# Varying a nanobody against a PqqD family chaperone

The target was a PqqD family chaperone from Exiguobacterium, a protein involved in lasso peptide biosynthesis. Its binding site spanned a set of strands and the neighbouring helical surface. All structures and binding effects described here were computed, not measured.

Target sequence: MNDTMTINESTTVKQNPNMLTTPMDGEIVMMSIKHGKYYSIGKTGVAIWEEVGEGRTVQEIVSRLCERYEVDADVCKRDVIAFVEQMASKEIVLVR

Starting nanobody (VHH) sequence: DVQLVESGGGLVQAGGSLRLSCAASGFTIRDYYTYWGRQAPGKGREWVSFISRGGGKTAYASSVKGRFTISRDNAKNTLYLQMNNLKPEDTALYYCAKMDEIGVPGDHDSWGQGTQVTVSS

This is the structural model for those sequences.
Amino acid sequence: MNDTMTINESTTVKQNPNMLTTPMDGEIVMMSIKHGKYYSIGKTGVAIWEEVGEGRTVQEIVSRLCERYEVDADVCKRDVIAFVEQMASKEIVLVR
Amino acid sequence: DVQLVESGGGLVQAGGSLRLSCAASGFTIRDYYTYWGRQAPGKGREWVSFISRGGGKTAYASSVKGRFTISRDNAKNTLYLQMNNLKPEDTALYYCAKMDEIGVPGDHDSWGQGTQVTVSS
Repeated sequence: MNDTMTINESTTVKQNPNMLTTPMDGEIVMMSIKHGKYYSIGKTGVAIWEEVGEGRTVQEIVSRLCERYEVDADVCKRDVIAFVEQMASKEIVLVR
Repeated sequence: DVQLVESGGGLVQAGGSLRLSCAASGFTIRDYYTYWGRQAPGKGREWVSFISRGGGKTAYASSVKGRFTISRDNAKNTLYLQMNNLKPEDTALYYCAKMDEIGVPGDHDSWGQGTQVTVSS
């Protein structure tokens, strides 16, 4: 069975255009129109969300975050992958 | 156990006002984004308003902006919705909710059973 999405360095991630977003004190509140559900993203996750943009690979996202912040690249990669997995499972981002 | 109990609904004439209350237990309301939603008969759920965890920021759906005010009392662990200039299209089951936060493992939506608001023309 191979229909489970695996998120890795080469996975392309794009913001789902159907998510309505509102910035709130350095965080983001989101609404999924399709599912009628609401989510919040804390300050750390906002940086990842912004770098996702209209489509970037996980590796590109990690590289850009490491340029902006003094973080270990392997830790950053693990955190980005975990965060993208959560977002993809809720269709907040689209992956391919 | 997270629980949210709404009250204050009822039958009201168009142009009238109601104040809804949402008593929260099992969590501290100031630590979360919380919101009001509504569901009209035969329709999907609609977002109405939310308030930030710090309480300093609020947002409203365009259909209710200027008429509804969200607030909370942290000491009573209670969320409120003041509804003014009510219209028949505001008729719905109104519910309050704790917002799901991305990056928190196992977090899930929590909402109450709702309180009915019926606006007659």

Residues are numbered sequentially along each chain, not by an antibody scheme. The target's strands offered nonpolar and aromatic surface at M24, V29, Y38 and Y39, with charges at E27 and K37, while its helical region contributed F83, Q86 and K90. The nanobody's CDR1 and CDR2 loops lay against the strands, and CDR3 reached both regions.

Each variant was made from, and compared with, the best design up to that point, called the reference. Mutations always belong to the nanobody.

## 1. F50W and D100F

Together, F50W in CDR2 and D100F in CDR3 were predicted to be neutral, so the starting design remained the reference. W50 rested against target M24 and V29, as phenylalanine had. F100 kept the backbone hydrogen bond with target S40 and the contact with Y39, but exchanged the salt bridge to target K90 for packing against K90 and Q86. Nanobody I102 lost its own contact with that lysine. New packing may have offset the missing charge pair, although the mutations could also have masked each other.

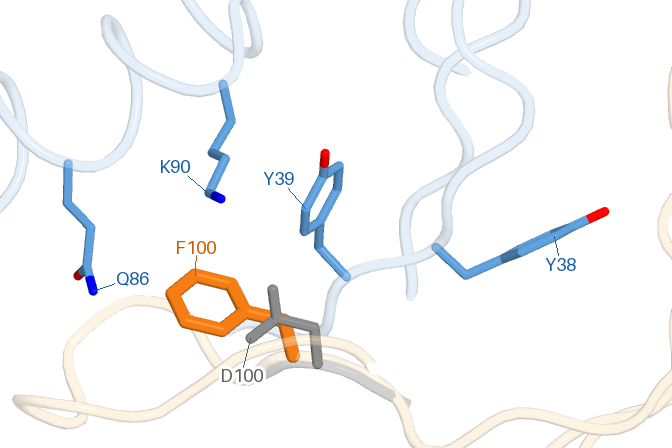
D100F is shown with the old side chain in gray, the new one in orange, and target Y38, Y39, Q86 and K90 in blue. Throughout, dashed lines are the polar contacts of just the one model drawn; the text counts only contacts that most of the models share.

## 2. E101G and P105Q

The variant carrying E101G and P105Q, both in CDR3, underperformed in silico and was set aside. E101 had only grazed target S40 and G42, and P105 had made no consistent contact, yet the variant could not be placed reliably on the target. Adding a glycine and removing a proline both loosen a backbone, so the loop may have held its shape less well.

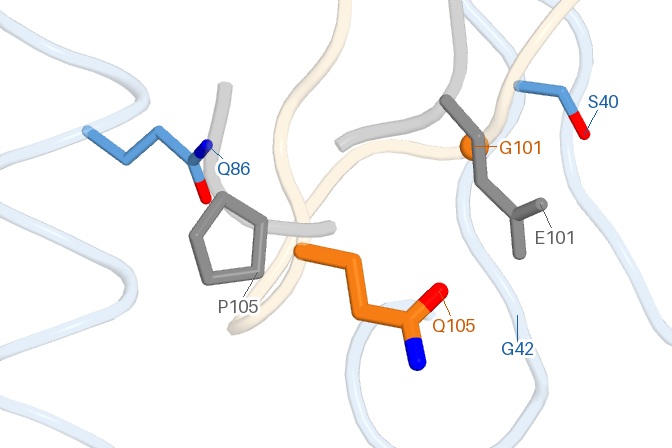
E101G and P105Q are shown with target S40, G42 and Q86.

## 3. Y35F

With Y35F in CDR1, the nanobody was predicted to bind more tightly, and this variant became the reference. The ring lay against target Y38 before and after, while nanobody M99 lost contact with target Y39 and S40. The contacts alone did not explain the gain. One possibility is that the tyrosine hydroxyl was costly to shield from water, and phenylalanine provided the same aromatic packing without that cost.

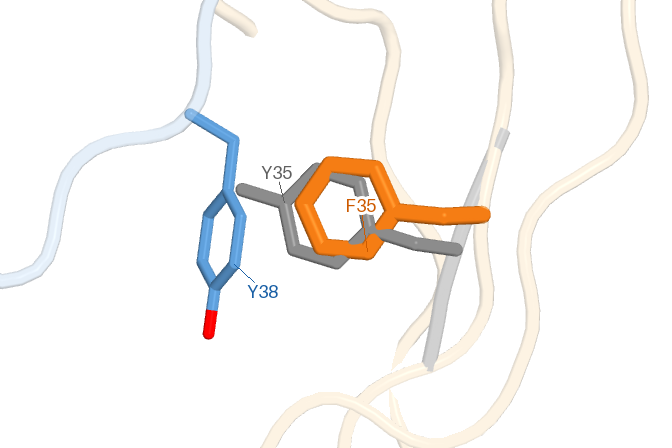
Y35F is shown beside target Y38.

## 4. M99V and D100Y

The CDR3 pair M99V and D100Y was predicted to be deleterious and was not kept. M99 had reached target V29 and Y38, whereas the shorter valine touched Y38, Y39 and S40 but missed V29. Y100 retained the backbone bond with target S40 and leaned on Y39 and K90, but the salt bridge disappeared, as did the contact between nanobody I102 and target K90. Since the first variant had lost that bridge without a net penalty, valine may have contributed here, though neither mutation was isolated.

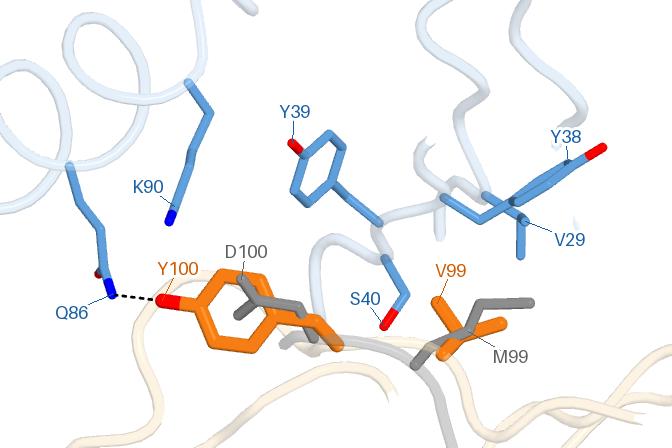
M99V and D100Y appear with target V29, Y38, Y39, S40, Q86 and K90.

## 5. F50I and T58D

A variant combining F50I and T58D in CDR2 outperformed the reference in silico, and both mutations were carried forward alongside Y35F. In the reference, F50 had lain against target V29 and Y38; I50 met M24 and V29 instead. T58 had brushed target M24, while D58 had no lasting partner. Nanobody K57 also lost contact with target D25, and nanobody I102 with target Q86. A compact aliphatic side chain may have fitted this nonpolar patch better, but the gain could be assigned only to the pair.

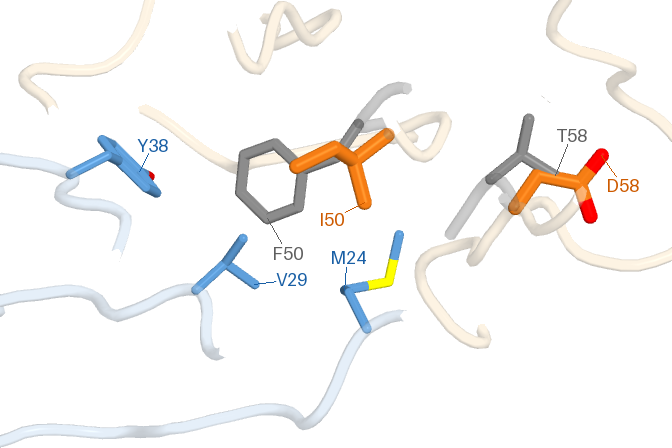
F50I and T58D are drawn with target M24, V29 and Y38.

## 6. Y33N and I102P

Y33N in CDR1 and I102P in CDR3 gave a variant predicted to bind far more weakly, leaving the reference unchanged. Y33 had covered target M24, E27, V29 and S40, hydrogen bonding to E27 and the M24 backbone. I102 had nestled among target Y39, I41, F83, K90 and I92, with its backbone bonded to that of S40. No dependable bound arrangement emerged for the variant. Asparagine lacks tyrosine's broad ring, and proline cannot donate a backbone hydrogen bond, so either mutation could have been disruptive.

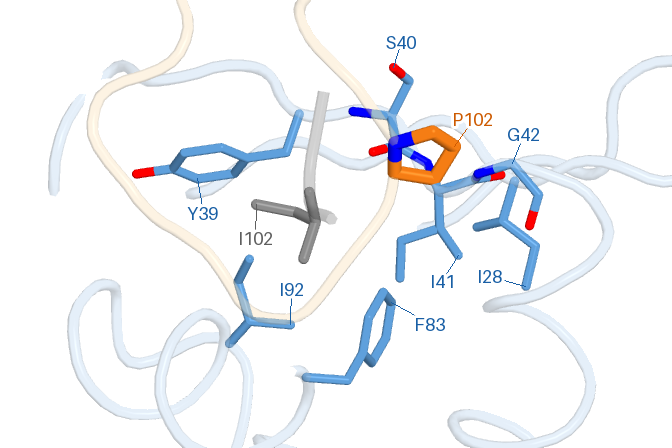
I102P is shown with the variant laid onto the reference pose, among target residues including Y39, S40, I41, F83 and I92.

## 7. D100G

On its own, D100G in CDR3 was predicted to be deleterious, so aspartate stayed. Glycine preserved the backbone hydrogen bond with target S40 but had no side chain to touch target Y39 or pair with K90. This suggested that the side chain contributed beyond the backbone pairing, although extra loop flexibility may also have mattered.

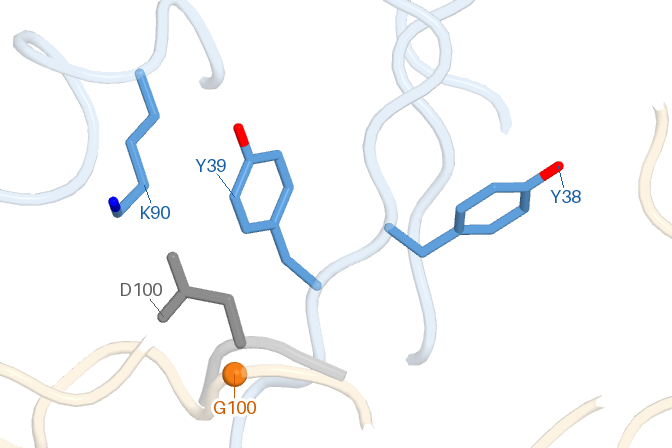
D100G is shown with target Y38, Y39 and K90.

## 8. M99L

The CDR3 mutation M99L underperformed by a wide margin in silico and was dropped. Leucine kept methionine's contacts with target V29 and Y38 and added Y39, while nanobody K57 regained contact with target D25. Nothing in those contacts accounted for so large a loss. Both leucine and the earlier valine are branched, so the position may have favored methionine's slender, flexible chain. Similar hydrophobicity does not guarantee a similar fit.

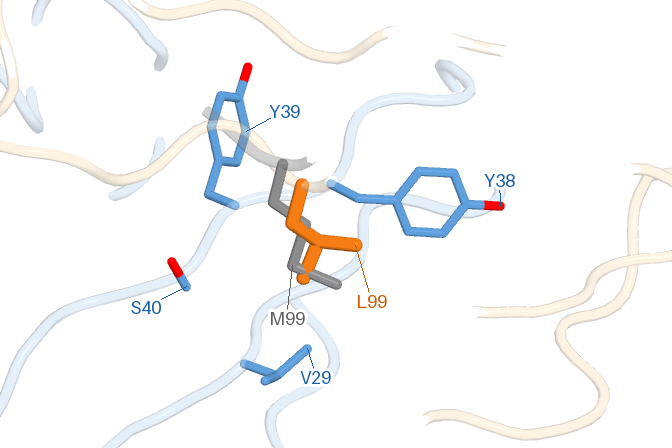
M99L appears alongside target V29, Y38, Y39 and S40.

## 9. R53K and E101R

With R53K in CDR2 and E101R in CDR3, the nanobody was predicted to bind much more weakly, and the reference stood. R53 had formed a salt bridge with target E27, and E101 had sat at the fringe of target S40 and G42. The variant's position on the target was uncertain. Lysine keeps the positive charge but lacks arginine's reach and hydrogen bonding geometry, while reversing the charge at 101 could have disturbed CDR3. Their effects could not be separated.

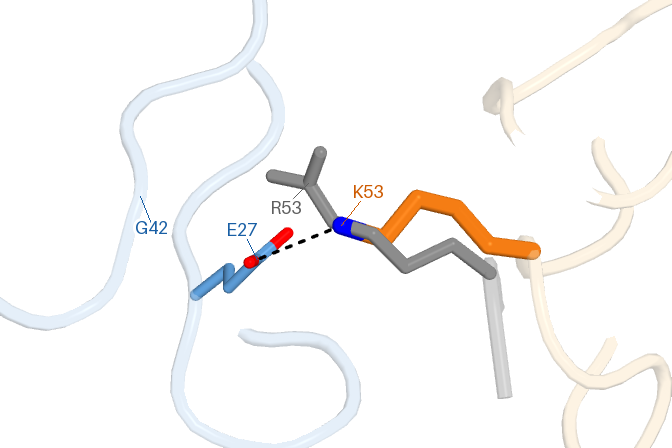
R53K is drawn with target E27 and G42.

## 10. Y33N and I102S

Pairing Y33N in CDR1 with I102S in CDR3 was predicted to be strongly deleterious, and neither was retained. The model gave no trustworthy placement from which to read new contacts. Unlike proline, serine can still donate a backbone hydrogen bond, but it is small and polar for the hydrophobic space lined by target I41, F83 and I92. Losing the Y33 ring over target M24 and V29 could equally have been responsible.

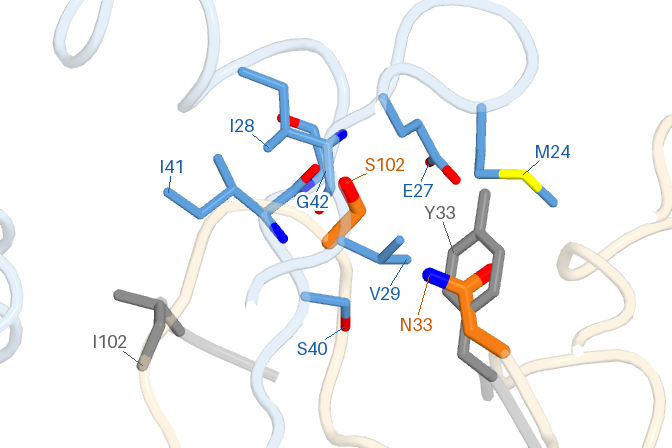
Y33N and I102S are shown with the variant overlaid on the reference pose, near target residues including M24, E27, V29, S40 and I41.

## 11. P105D

P105D in CDR3 underperformed severely in silico, so proline remained. P105 had no persistent contact with the target, and the variant lacked a reliable bound pose, so direct contacts offered no explanation. Both variants that replaced this proline fared poorly, consistent with its rigid ring shaping the loop that presented nanobody residues 99 to 103. The added negative charge may have compounded the loss.

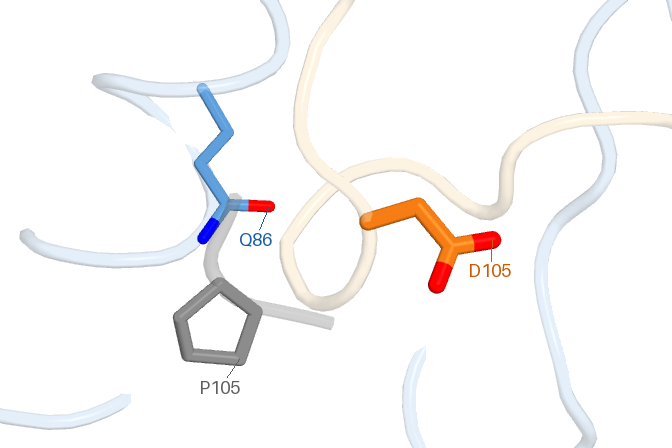
P105D is shown near target Q86, with the variant superimposed on the reference pose.

## 12. Y33N

Y33N alone, in CDR1, produced a variant predicted to bind far more weakly, and it was discarded. Asparagine still hydrogen bonded to target E27, but the bond to the M24 backbone vanished, along with the packing across target M24, E27, V29 and S40. Preserving a polar link apparently could not replace the ring's reach and surface. Because this mutation was so damaging by itself, the earlier pairs containing it could not establish how much I102 mattered.

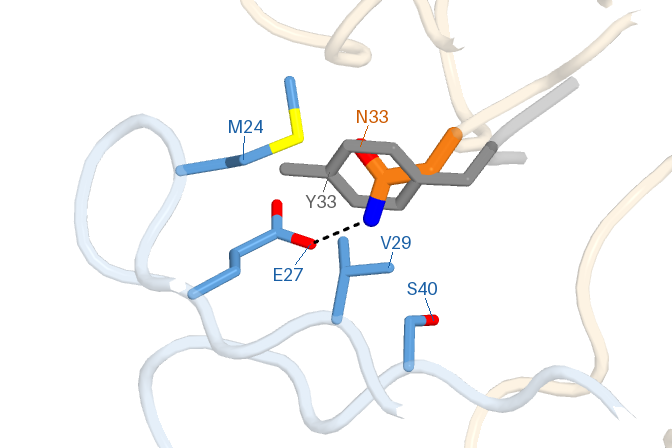
Y33N appears with target M24, E27, V29 and S40.

## 13. F35E

The CDR1 mutation F35E was predicted to be highly deleterious, and phenylalanine was kept. F35 had rested on target Y38, whereas the glutamate variant could not be positioned with confidence. A carboxylate is costly to remove from water and probably made a poor substitute for an aromatic face. The predicted order of phenylalanine, then tyrosine, then glutamate fitted a preference for nonpolar surface here.

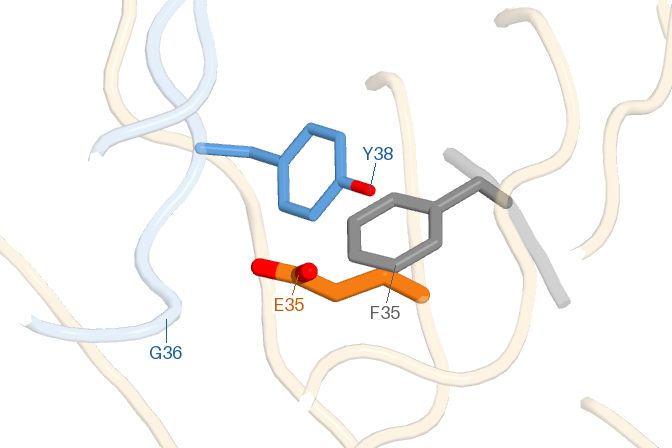
F35E is shown beside target G36 and Y38.

## 14. D100E

With D100E in CDR3, the nanobody was predicted to bind far more tightly, and this variant became the reference. Glutamate preserved the contact with target Y39, the backbone bond with S40 and the salt bridge with K90, and it also packed against that lysine. Its extra methylene plausibly let it lie along target K90 while still pairing the charges. The aromatic replacements had offered that packing without the charge, aspartate the charge without that packing, and glycine neither.

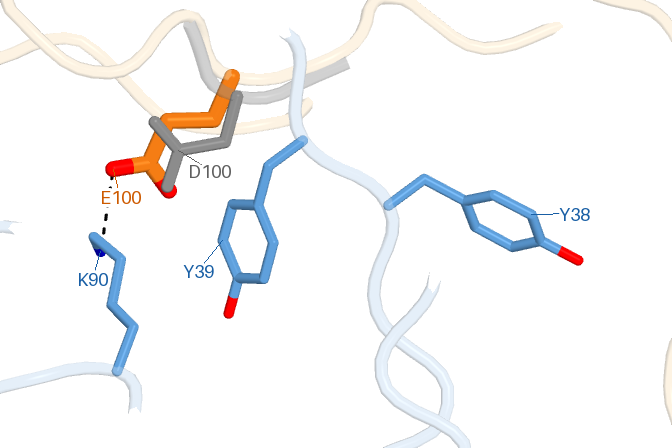
D100E is drawn with target Y38, Y39 and K90.

## 15. S52N

S52N in CDR2 was predicted to be neutral and was not adopted. Serine had hydrogen bonded to target D25, whereas asparagine only skimmed M24 and D25. Nanobody Y33 lost its bond to the target M24 backbone, while nanobody K57 gained packing against M24. These changes may have balanced out, or the lost bonds may have offered little advantage over bonds to water.

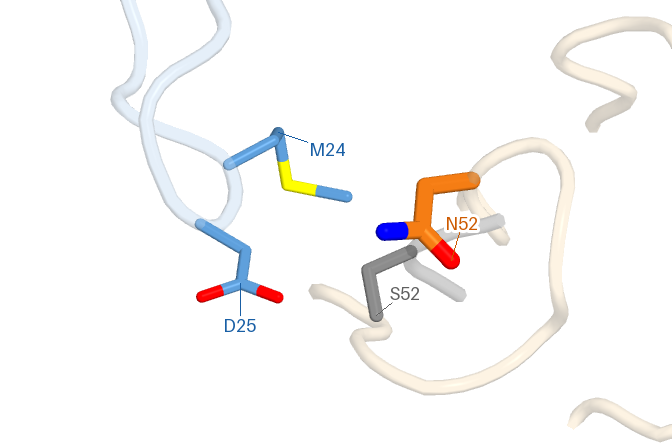
S52N appears next to target M24 and D25.

## 16. K57Q

The CDR2 variant K57Q performed about as well as the reference in silico, so lysine stayed. K57 had made only glancing contact with target M24 and D25. Glutamine packed against target M24 and hydrogen bonded to the backbone of P23 and D25. The cost of immobilizing and desolvating a flexible polar side chain may have cancelled the value of those bonds.

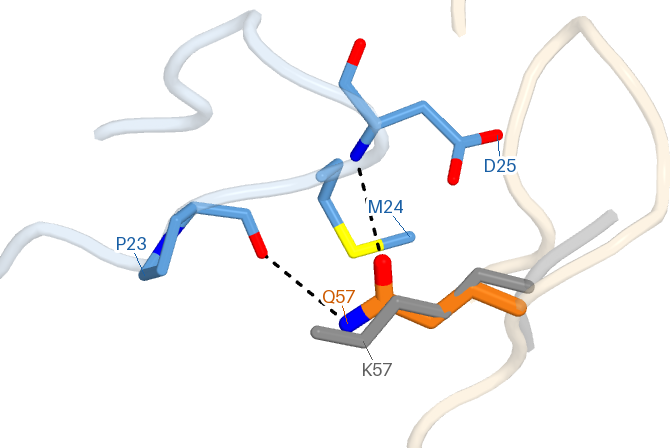
K57Q is shown with target P23, M24 and D25.

## 17. G56A

G56A in CDR2 left predicted binding essentially unchanged, and the reference was retained. Glycine had lightly touched target D25, and alanine made no regular contact. The added methyl group seemed to find neither a useful partner nor an obstacle.

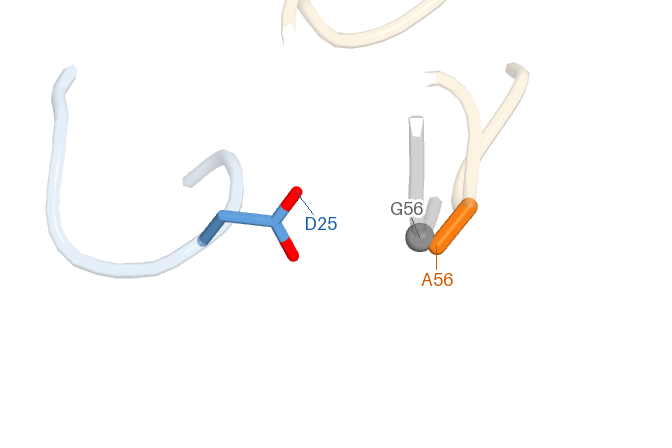
G56A is drawn near target D25.

## The resulting design

The best design overall was variant 14, which carried Y35F, F50I, T58D and D100E. It was predicted to bind far more tightly than the starting nanobody, and its interface was modelled with confidence.

Final sequence: DVQLVESGGGLVQAGGSLRLSCAASGFTIRDYYTFWGRQAPGKGREWVSIISRGGGKDAYASSVKGRFTISRDNAKNTLYLQMNNLKPEDTALYYCAKMEEIGVPGDHDSWGQGTQVTVSS

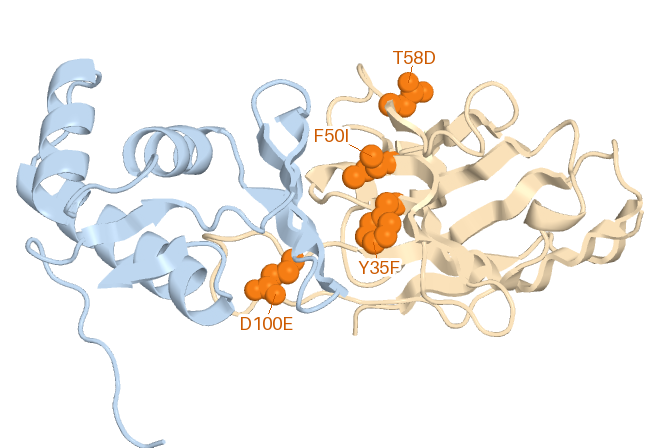
The whole final complex is shown with the target in pale blue, the nanobody in pale orange, and side chains that differ from the start as orange spheres.

## What this target wants from a binder

On the target's strands, the predictions favored nonpolar side chains of particular shapes: tyrosine at nanobody position 33 spanning target M24, E27 and V29, phenylalanine at 35 against target Y38, and unbranched methionine at 99 reaching target V29 and Y38. Isoleucine at 50, beside target V29, was favored in combination with aspartate at 58.

In CDR3, the clearest predicted gain came from glutamate at 100, which combined packing and a salt bridge with target K90. The backbones of nanobody E100 and I102 paired with target S40, and I102 occupied the hydrophobic space around target I41, F83 and I92. Salt bridges also joined nanobody R53 to target E27 and nanobody D109 to target K37, although the individual contributions of I102, R53 and D109 were not isolated.

The predictions argued against a small polar residue at nanobody position 33, an acid at 35, branching at 99, glycine at 100 and replacing P105, despite its lack of steady contact. Both pairs that altered E101 were also disfavored. The modest substitutions at 52, 56 and 57 were tolerated but brought no predicted benefit.